# Side-chain swaps in a minibinder against a DUF4174 protein

The target was a DUF4174 domain-containing protein from Cyclobacteriaceae, possibly a single domain of a longer chain. The site combined helix, strand and loop segments, and a 68-residue minibinder faced it with two helices and a loop. All structures and binding effects described here were computational predictions, not measurements.

Target sequence: MPYFMLIFVLFAFWPKEKPKTLEDFRWKNRLLLYFGQEIEKGWNIEDNLAEEINERKLVYLVFTDSLISNQELDFSKEYIISLQKKYAMGAKGPCWVLIGLDGGVKMRKEDVLGWDLVFKTIDAMPMRQSEIRRRGKL

Starting binder sequence: SLSKEKEMLKKVREDMKEYIEDYKEENGELDEKAAKRIKRFFRDEFGGSPDAKKYKKAIDKIFDEVVN

Co-folded model of the target and the binder:
Amino acid sequence: MPYFMLIFVLFAFWPKEKPKTLEDFRWKNRLLLYFGQEIEKGWNIEDNLAEEINERKLVYLVFTDSLISNQELDFSKEYIISLQKKYAMGAKGPCWVLIGLDGGVKMRKEDVLGWDLVFKTIDAMPMRQSEIRRRGKL
Amino acid sequence: SLSKEKEMLKKVREDMKEYIEDYKEENGELDEKAAKRIKRFFRDEFGGSPDAKKYKKAIDKIFDEVVN
Repeated sequence: MPYFMLIFVLFAFWPKEKPKTLEDFRWKNRLLLYFGQEIEKGWNIEDNLAEEINERKLVYLVFTDSLISNQELDFSKEYIISLQKKYAMGAKGPCWVLIGLDGGVKMRKEDVLGWDLVFKTIDAMPMRQSEIRRRGKL
Repeated sequence: SLSKEKEMLKKVREDMKEYIEDYKEENGELDEKAAKRIKRFFRDEFGGSPDAKKYKKAIDKIFDEVVN
């Protein structure tokens, strides 16, 4: 096998390290944290919705009895509890939090999830507009 | 990581330069009101993090370098 091909193959099989904290997403992904008792209808993600989520580099974390995400995670139970304390803040109904690329909260609503509002909020961000321009140039 | 932060700030510089060029092409000179709006627009991307003061300074410095 040529030296170039061997190096490429080795990188292709290198296991990815799973995220252990939200900091692992900083400058890579936007985050949508959802806290609720039950999974709502809005979390029935069809292919076109999944495409719109992925286009915006959006990782979602759904905190119910368990943690559901579009990303494989290595979060400890203690860390998950800390996230619920920090972001749900004792909300009794559904609550969602949009976190930007910088790791800062951009919007928090104690309400059912609204995908249109989430996308509209992301699409107003300078780095989202840059992503759209760069895609058009490639 | 610091590598990702540096890459992001490089993209901010490129985007701000294009934004200002497009503004000037469409509107002529960059007046003080427009300068404030453009800086605020880019600062707001970074306004929620613990490092927000650092990024505010970085955005203002990038703006000054791009316009001069």

On the target, the site included W27, a segment running through D102 and K106, and a stretch from the nonpolar P126 and M127 to the basic R133 and R134. Every swap was made in the binder. Each mutant was built on and compared with the template, the best design up to that point.

## 1. F42L+D51G+Y55W

Binder F42 grazed target M127, D51 formed a salt bridge with target R26, and Y55 rested against target W27. Computed binding went down sharply, and the mutant could not be placed reliably. Glycine cannot make that salt bridge, though either ring swap may also have contributed.

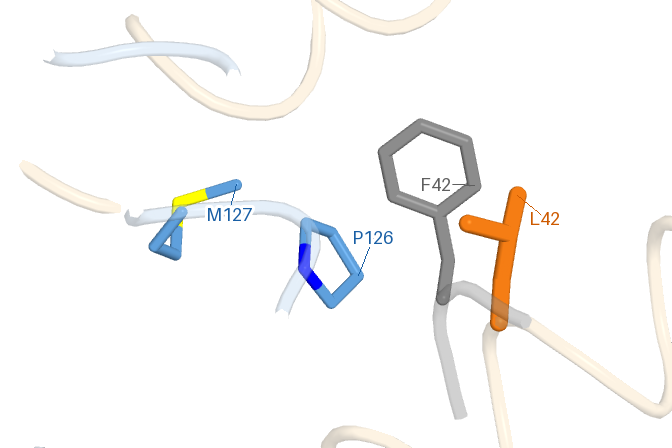
F42L near target P126 and M127, overlaid on the template's pose, with the old side chain gray, the new one orange and target residues blue. Each close-up shows one of several predicted models, with close polar atoms joined by dashes; the text follows the consensus of the predictions, so the two can differ.

## 2. M8W+F46E+G48F

Binder M8 touched target W27 and M127, F46 lay against W27, and G48 skimmed the target from D102 to K106. The mutant suffered a large drop in computed binding and had no dependable pose. A charge beside W27 or added bulk at the other two positions could have been responsible.

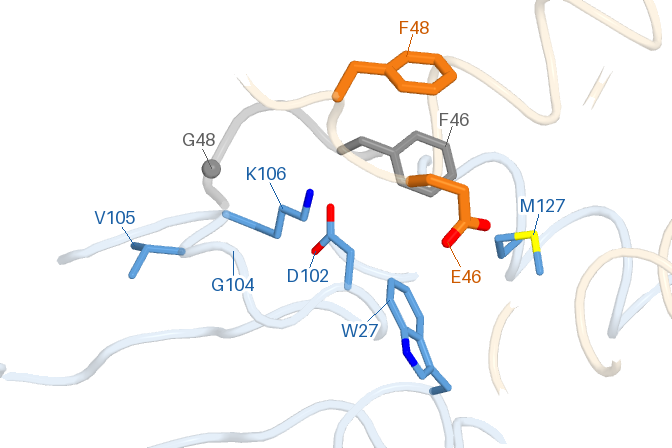
F46E+G48F with target W27, D102, K106 and M127.

## 3. F46L

This lone swap replaced the binder ring that met target W27. Computed binding went far down, leaving the pose uncertain. Leucine is also hydrophobic, so the position probably needed the size or flat face of phenylalanine.

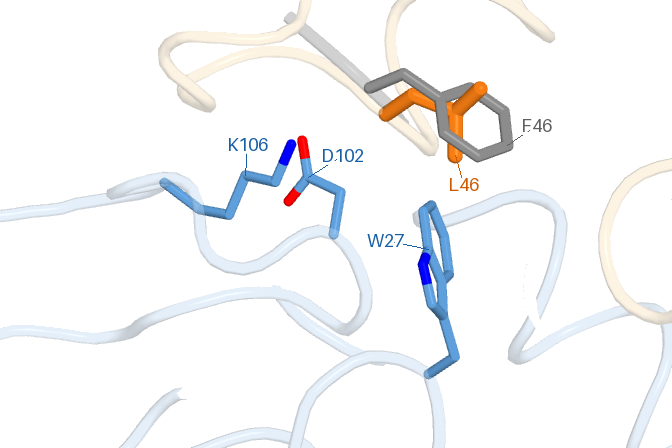
F46L on the template's pose, with target W27, D102 and K106.

## 4. K11R+E45F+Y55Q

Binder K11 touched target R134 and sat near the like-charged target K57, while Y55 met target W27. Binder E45 lay over target P126 and M127, with hydrogen bonds from its backbone to target K106 and from its side chain to the M127 backbone. Computed binding fell steeply, and no trustworthy complex emerged. Phenylalanine cannot accept that side-chain bond, which was one possible cause.

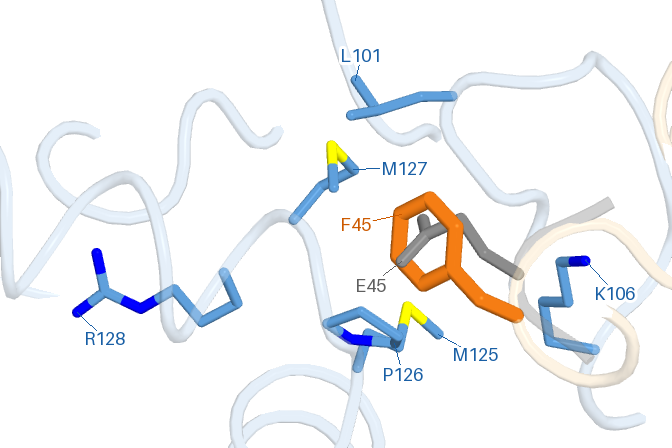
E45F on the template's pose, with target K106, P126 and M127.

## 5. E5W+M8K+F41H

Binder E5 brushed target W27, M8 contacted target W27 and M127, and F41 leaned on target P126. The result was much lower computed binding, with no settled placement. Lysine and histidine brought polar groups to a nonpolar surface, a plausible cost, although no swap was isolated.

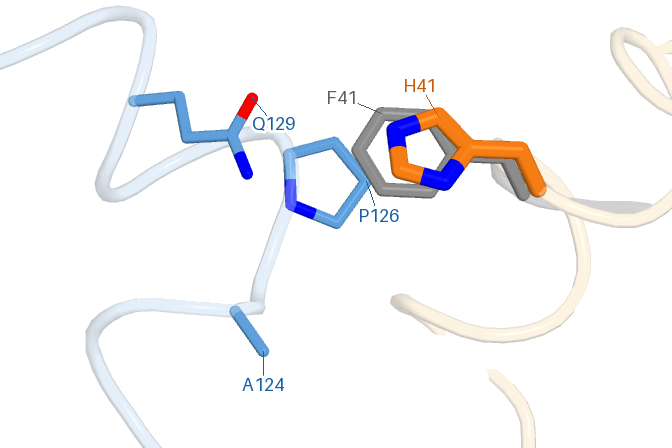
F41H on the template's pose, with target A124, P126 and Q129.

## 6. K4R

Binder K4 lay alongside target K28. With arginine there, computed binding went up, and the mutant became the template. R4 kept that contact, reached target W27 and hydrogen-bonded to the backbone of target D24 and R26. Its branched guanidinium group probably engaged backbone carbonyls better than lysine's single amine.

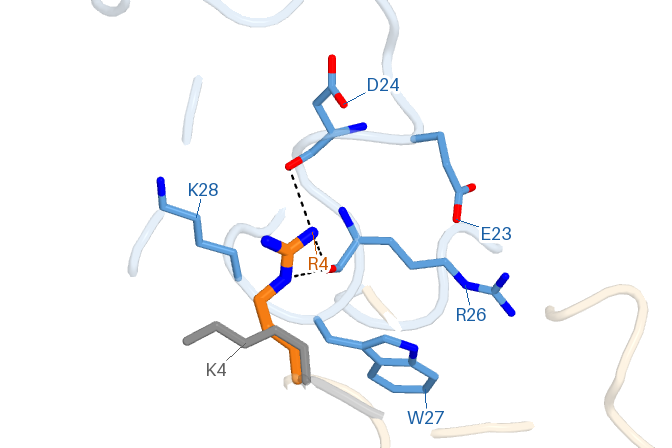
K4R with target D24, R26, W27 and K28.

## 7. D44F

Binder D44 made only glancing contact with target K106. The swap raised computed binding and was carried forward. F44 settled against target A124 and M125, and the backbone of binder G47 gained a hydrogen bond to K106. Covering nonpolar surface apparently outweighed the loss of hydrogen bonds from binder G48 and S49 to target D102, and from S49 to target R26.

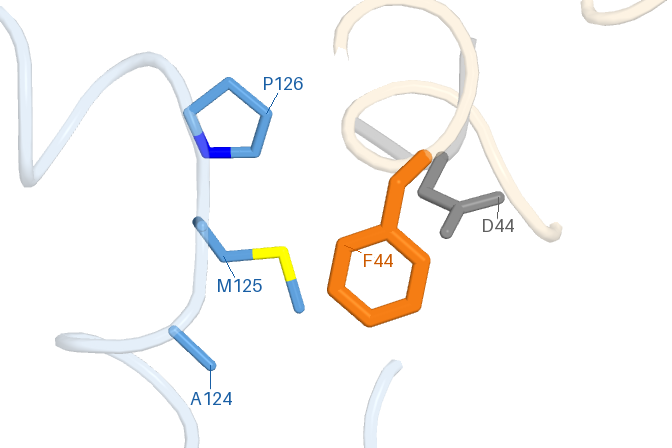
D44F with target A124, M125 and P126.

## 8. K11P+F41M+E45L

Binder K11 touched target M127 and R134, F41 met target P126 and Q129, and E45 bonded to the target backbone at M127. Computed binding went down heavily, and the pose became unreliable. Proline may have disrupted the first helix, and leucine could not replace the glutamate's hydrogen bond.

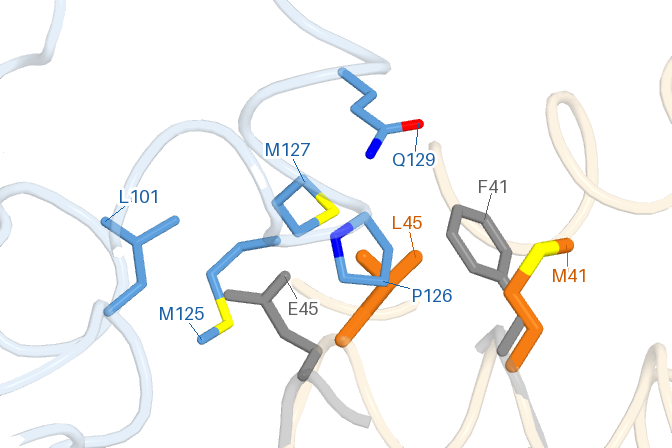
F41M+E45L on the template's pose, with target P126, M127 and Q129.

## 9. D15V+F46L+G47P

Binder D15 bonded to target S130 and R134, F46 contacted target W27, and the G47 backbone bonded to target K106. A steep decline in computed binding followed, without a credible pose. F46L had been very costly alone and may have been sufficient here.

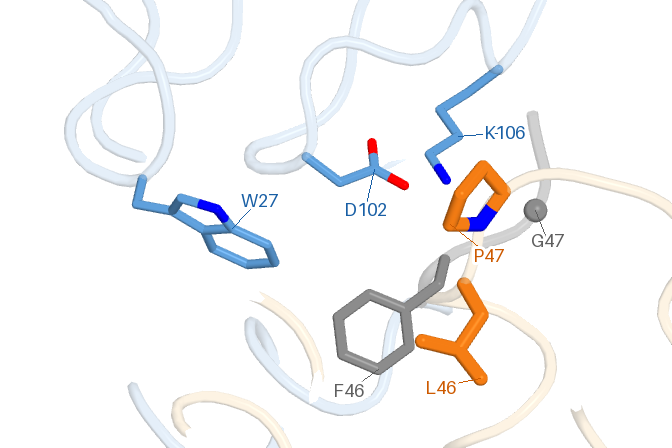
F46L+G47P with target W27, D102 and K106.

## 10. F42Y+E45R+D51Y

Binder F42 lightly touched target P126, E45 bonded to the backbone of target M127, and D51 paired with target R26. Computed binding dropped far below the template's, and placement was uncertain. Removing both carboxylates likely cost their polar contacts, and arginine may have been unfavorable near target K106.

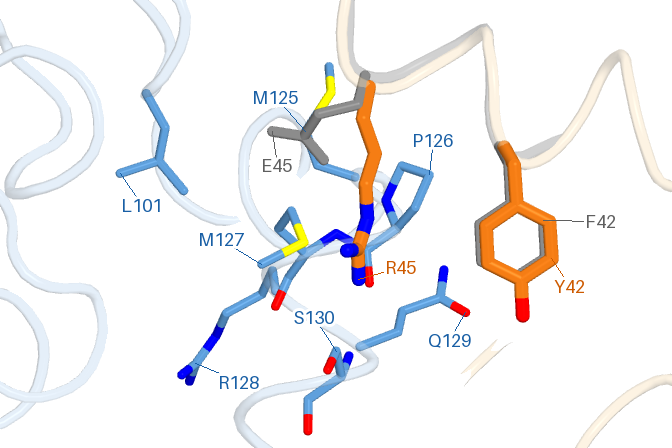
F42Y+E45R on the template's pose, with target M125, P126 and M127.

## 11. E18V+S49G+A52Y

Binder E18 formed salt bridges with target R133 and K137, S49 touched target D102, and A52 had no persistent partner. Computed binding rose, making this mutant the new template. Neither V18 nor Y52 held a steady target contact, and G49 only skimmed target D102 and G104. Target R133 gained a salt bridge with binder D15 and lost one with binder D22. These contacts did not explain the gain.

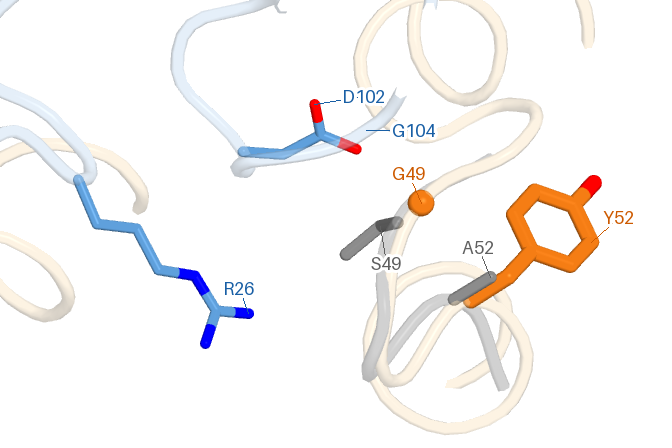
S49G+A52Y with target R26, D102 and G104.

## 12. F41L

The ring of binder F41 spanned target P126 and Q129. Replacing it sent computed binding sharply down. L41 kept only P126, and although binder F42 and F44 gained contacts, the first helix lost several: M8 with target M127, K11 with target R134 and D15 with target R133. In this template, the larger ring seemed to help seat that helix.

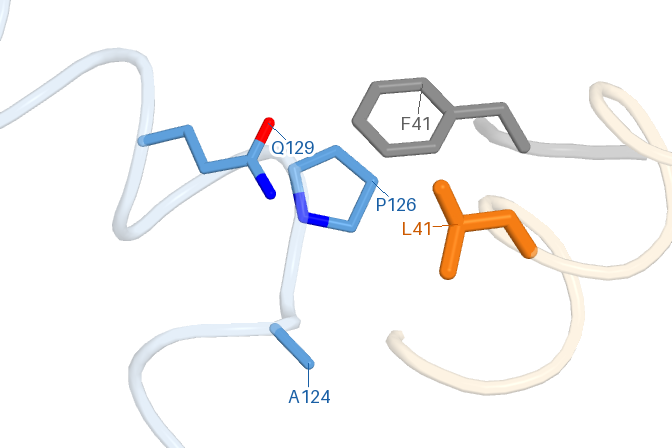
F41L with target A124, P126 and Q129.

## 13. R4F+F41L+F46Q

Binder R4 bonded to the backbone of target D24 and R26, F41 covered target P126 and Q129, and F46 met target W27. The mutant showed a large fall in computed binding and no reliable pose. It lost the arginine's hydrogen bonds and two rings already shown to be sensitive, so several causes were plausible.

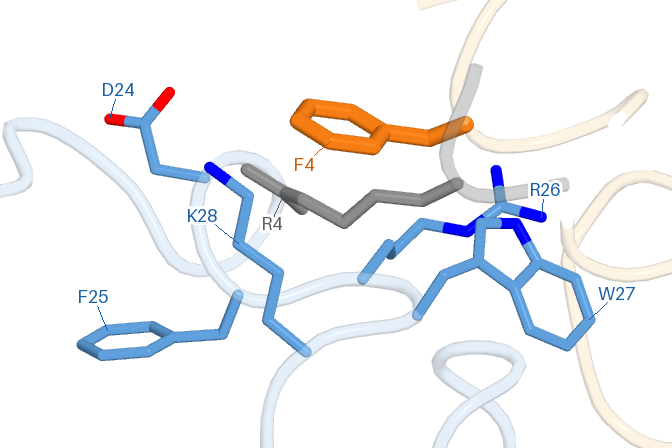
R4F with target D24, R26, W27 and K28.

## 14. F46L

Binder F46 still lay against target W27 in the current template. Computed binding again went far down, with the pose unresolved. The swaps accumulated elsewhere had evidently not relieved the dependence on this ring.

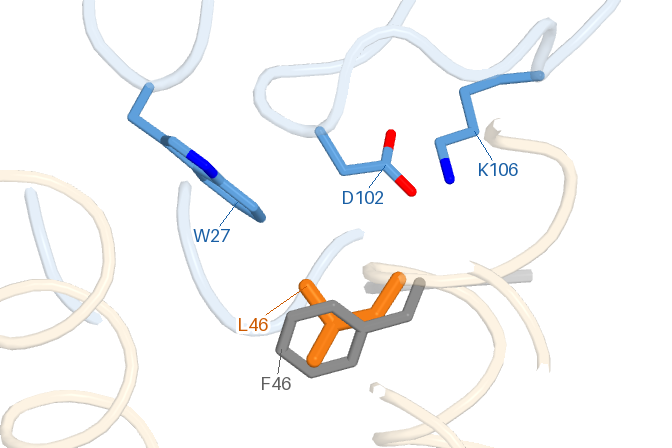
F46L with target W27, D102 and K106.

## 15. E45K+F46V+Y55L

Binder E45 bonded to target K106 and M127, while F46 and Y55 both touched target W27. Computed binding was greatly reduced, and no convincing complex formed. Reversing the charge at 45 and removing two rings from W27 could each have contributed.

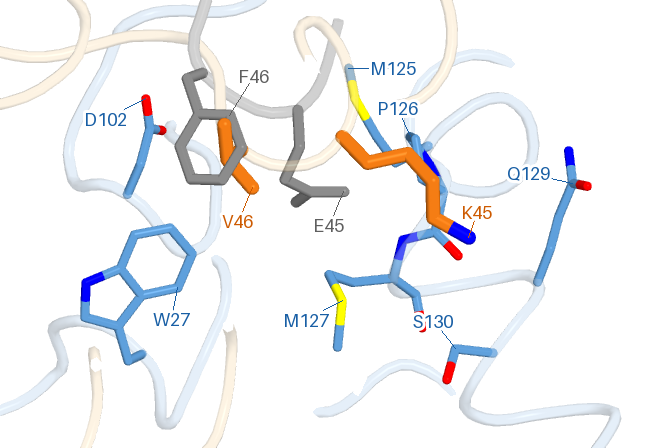
E45K+F46V on the template's pose, with target W27, P126 and M127.

## 16. E14D+D15L+F41L

Binder E14 paired with target R134, D15 bonded to target S130, R133 and R134, and F41 touched target P126 and Q129. Computed binding went up, and all three swaps entered the template.

The pose shifted. D14 had no steady contact, L15 lay against target P126 and M127, and L41 touched P126. Binder K11 reached target W27, while R4 exchanged its bonds to the target backbone and its W27 contact for a salt bridge with target E23, close to the like-charged R26. New nonpolar contact from L15 may have compensated for F41L, which had been costly alone, but neither of the other swaps was tested separately.

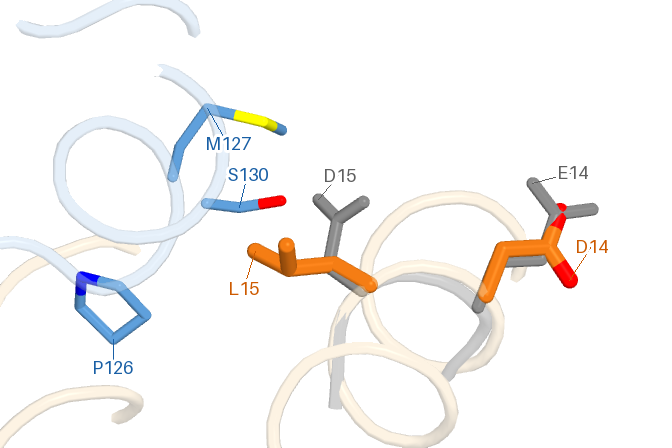
E14D+D15L with target P126, M127 and S130, the old binder overlaid on the new pose.

## 17. K11R+L15K+E45F

Binder K11 touched target W27, L15 covered target P126 and M127, and E45 retained its hydrogen bond to the M127 backbone. Computed binding plunged, and the mutant lacked a dependable pose. Likely causes included a charge on the nonpolar patch and loss of the glutamate's bond.

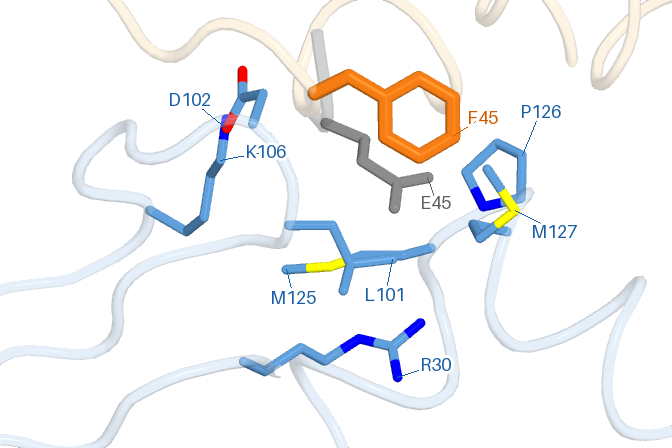
E45F on the template's pose, with target K106, M125, P126 and M127.

## 18. D22F

Binder D22 rested against target R133 and formed a salt bridge with target R134. This swap lowered computed binding. F22 still touched R133 but could not form the bridge. Binder E26 also lost its bridge to R133, and F44 its contact with target K106. The arginine pair appeared to favor an acid over a ring here.

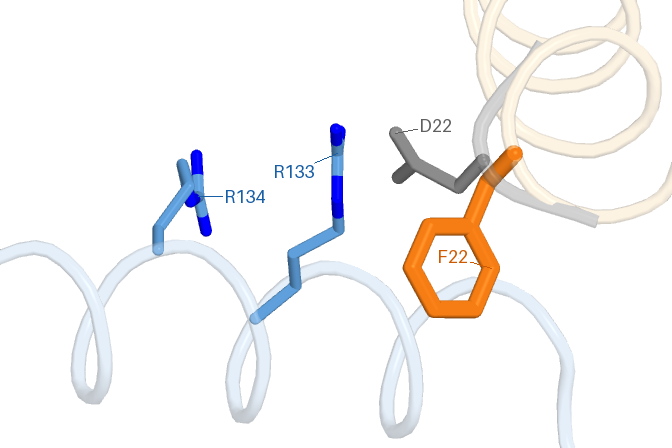
D22F with target R133 and R134.

## 19. L15Y

Binder L15 sat against target P126 and M127. With tyrosine, computed binding went down. Y15 touched target W27 and M127 but not P126. Binder F42 and F46 gained contacts, whereas D22 lost its bridge to target R134. The larger ring probably fitted the patch less well and displaced nearby interactions.

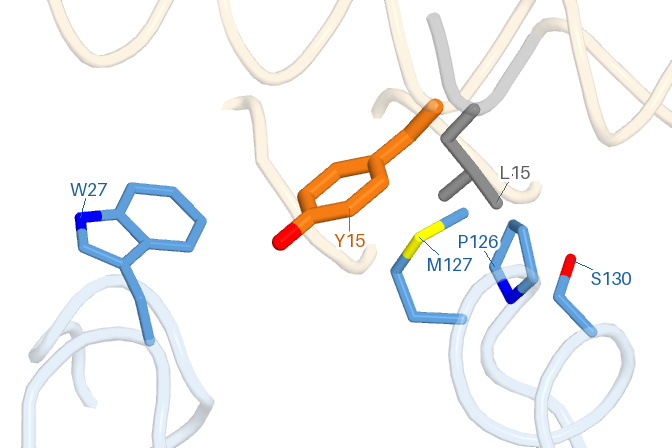
L15Y with target W27, P126, M127 and S130.

## The final design and what the predictions favored

Mutant 16 was the best overall, carrying K4R+E14D+D15L+E18V+F41L+D44F+S49G+A52Y. Its computed binding was far above that of the start, and its interface was predicted with confidence.

Final binder sequence: SLSREKEMLKKVRDLMKVYIEDYKEENGELDEKAAKRIKRLFRFEFGGGPDYKKYKKAIDKIFDEVVN

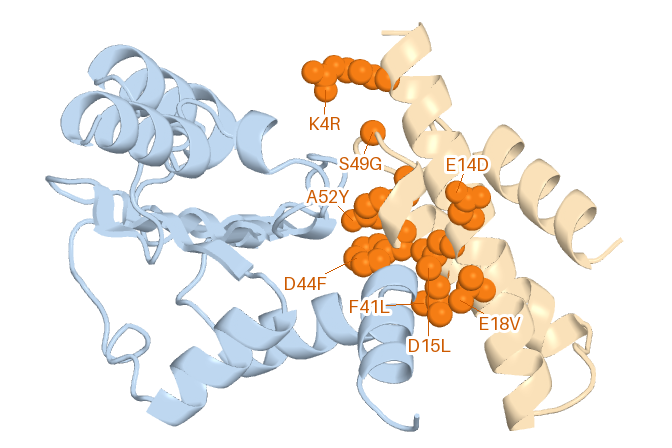
The final complex, with the target pale blue, the binder pale orange and side chains that differ from the start as orange spheres.

The predictions favored nonpolar cover for target W27, M125, P126 and M127. Binder F46, against W27 and M127, had the clearest support, since even leucine was a poor substitute. Phenylalanine improved on aspartate at 44, and leucine was preferred to tyrosine at 15. Binder M8, K11, Y19, L41 and F42 completed the cover, with leucine at 41 tolerated only alongside E14D+D15L.

Polar contacts completed the interface. Binder E45 bonded to the backbone of target M127, and every mutant that replaced it had far lower computed binding, although all carried other swaps. Binder Y19 bonded to target Q129, and Y52 to the backbone of target K106. The predictions favored arginine at binder position 4, near target E23, and an acid at 22, which joined binder E26 in pairing with target R133 and R134. They argued against replacing F46, shrinking F41 alone or removing the acid at 22, and less directly against losing E45 or placing charges at binder positions 8 and 46.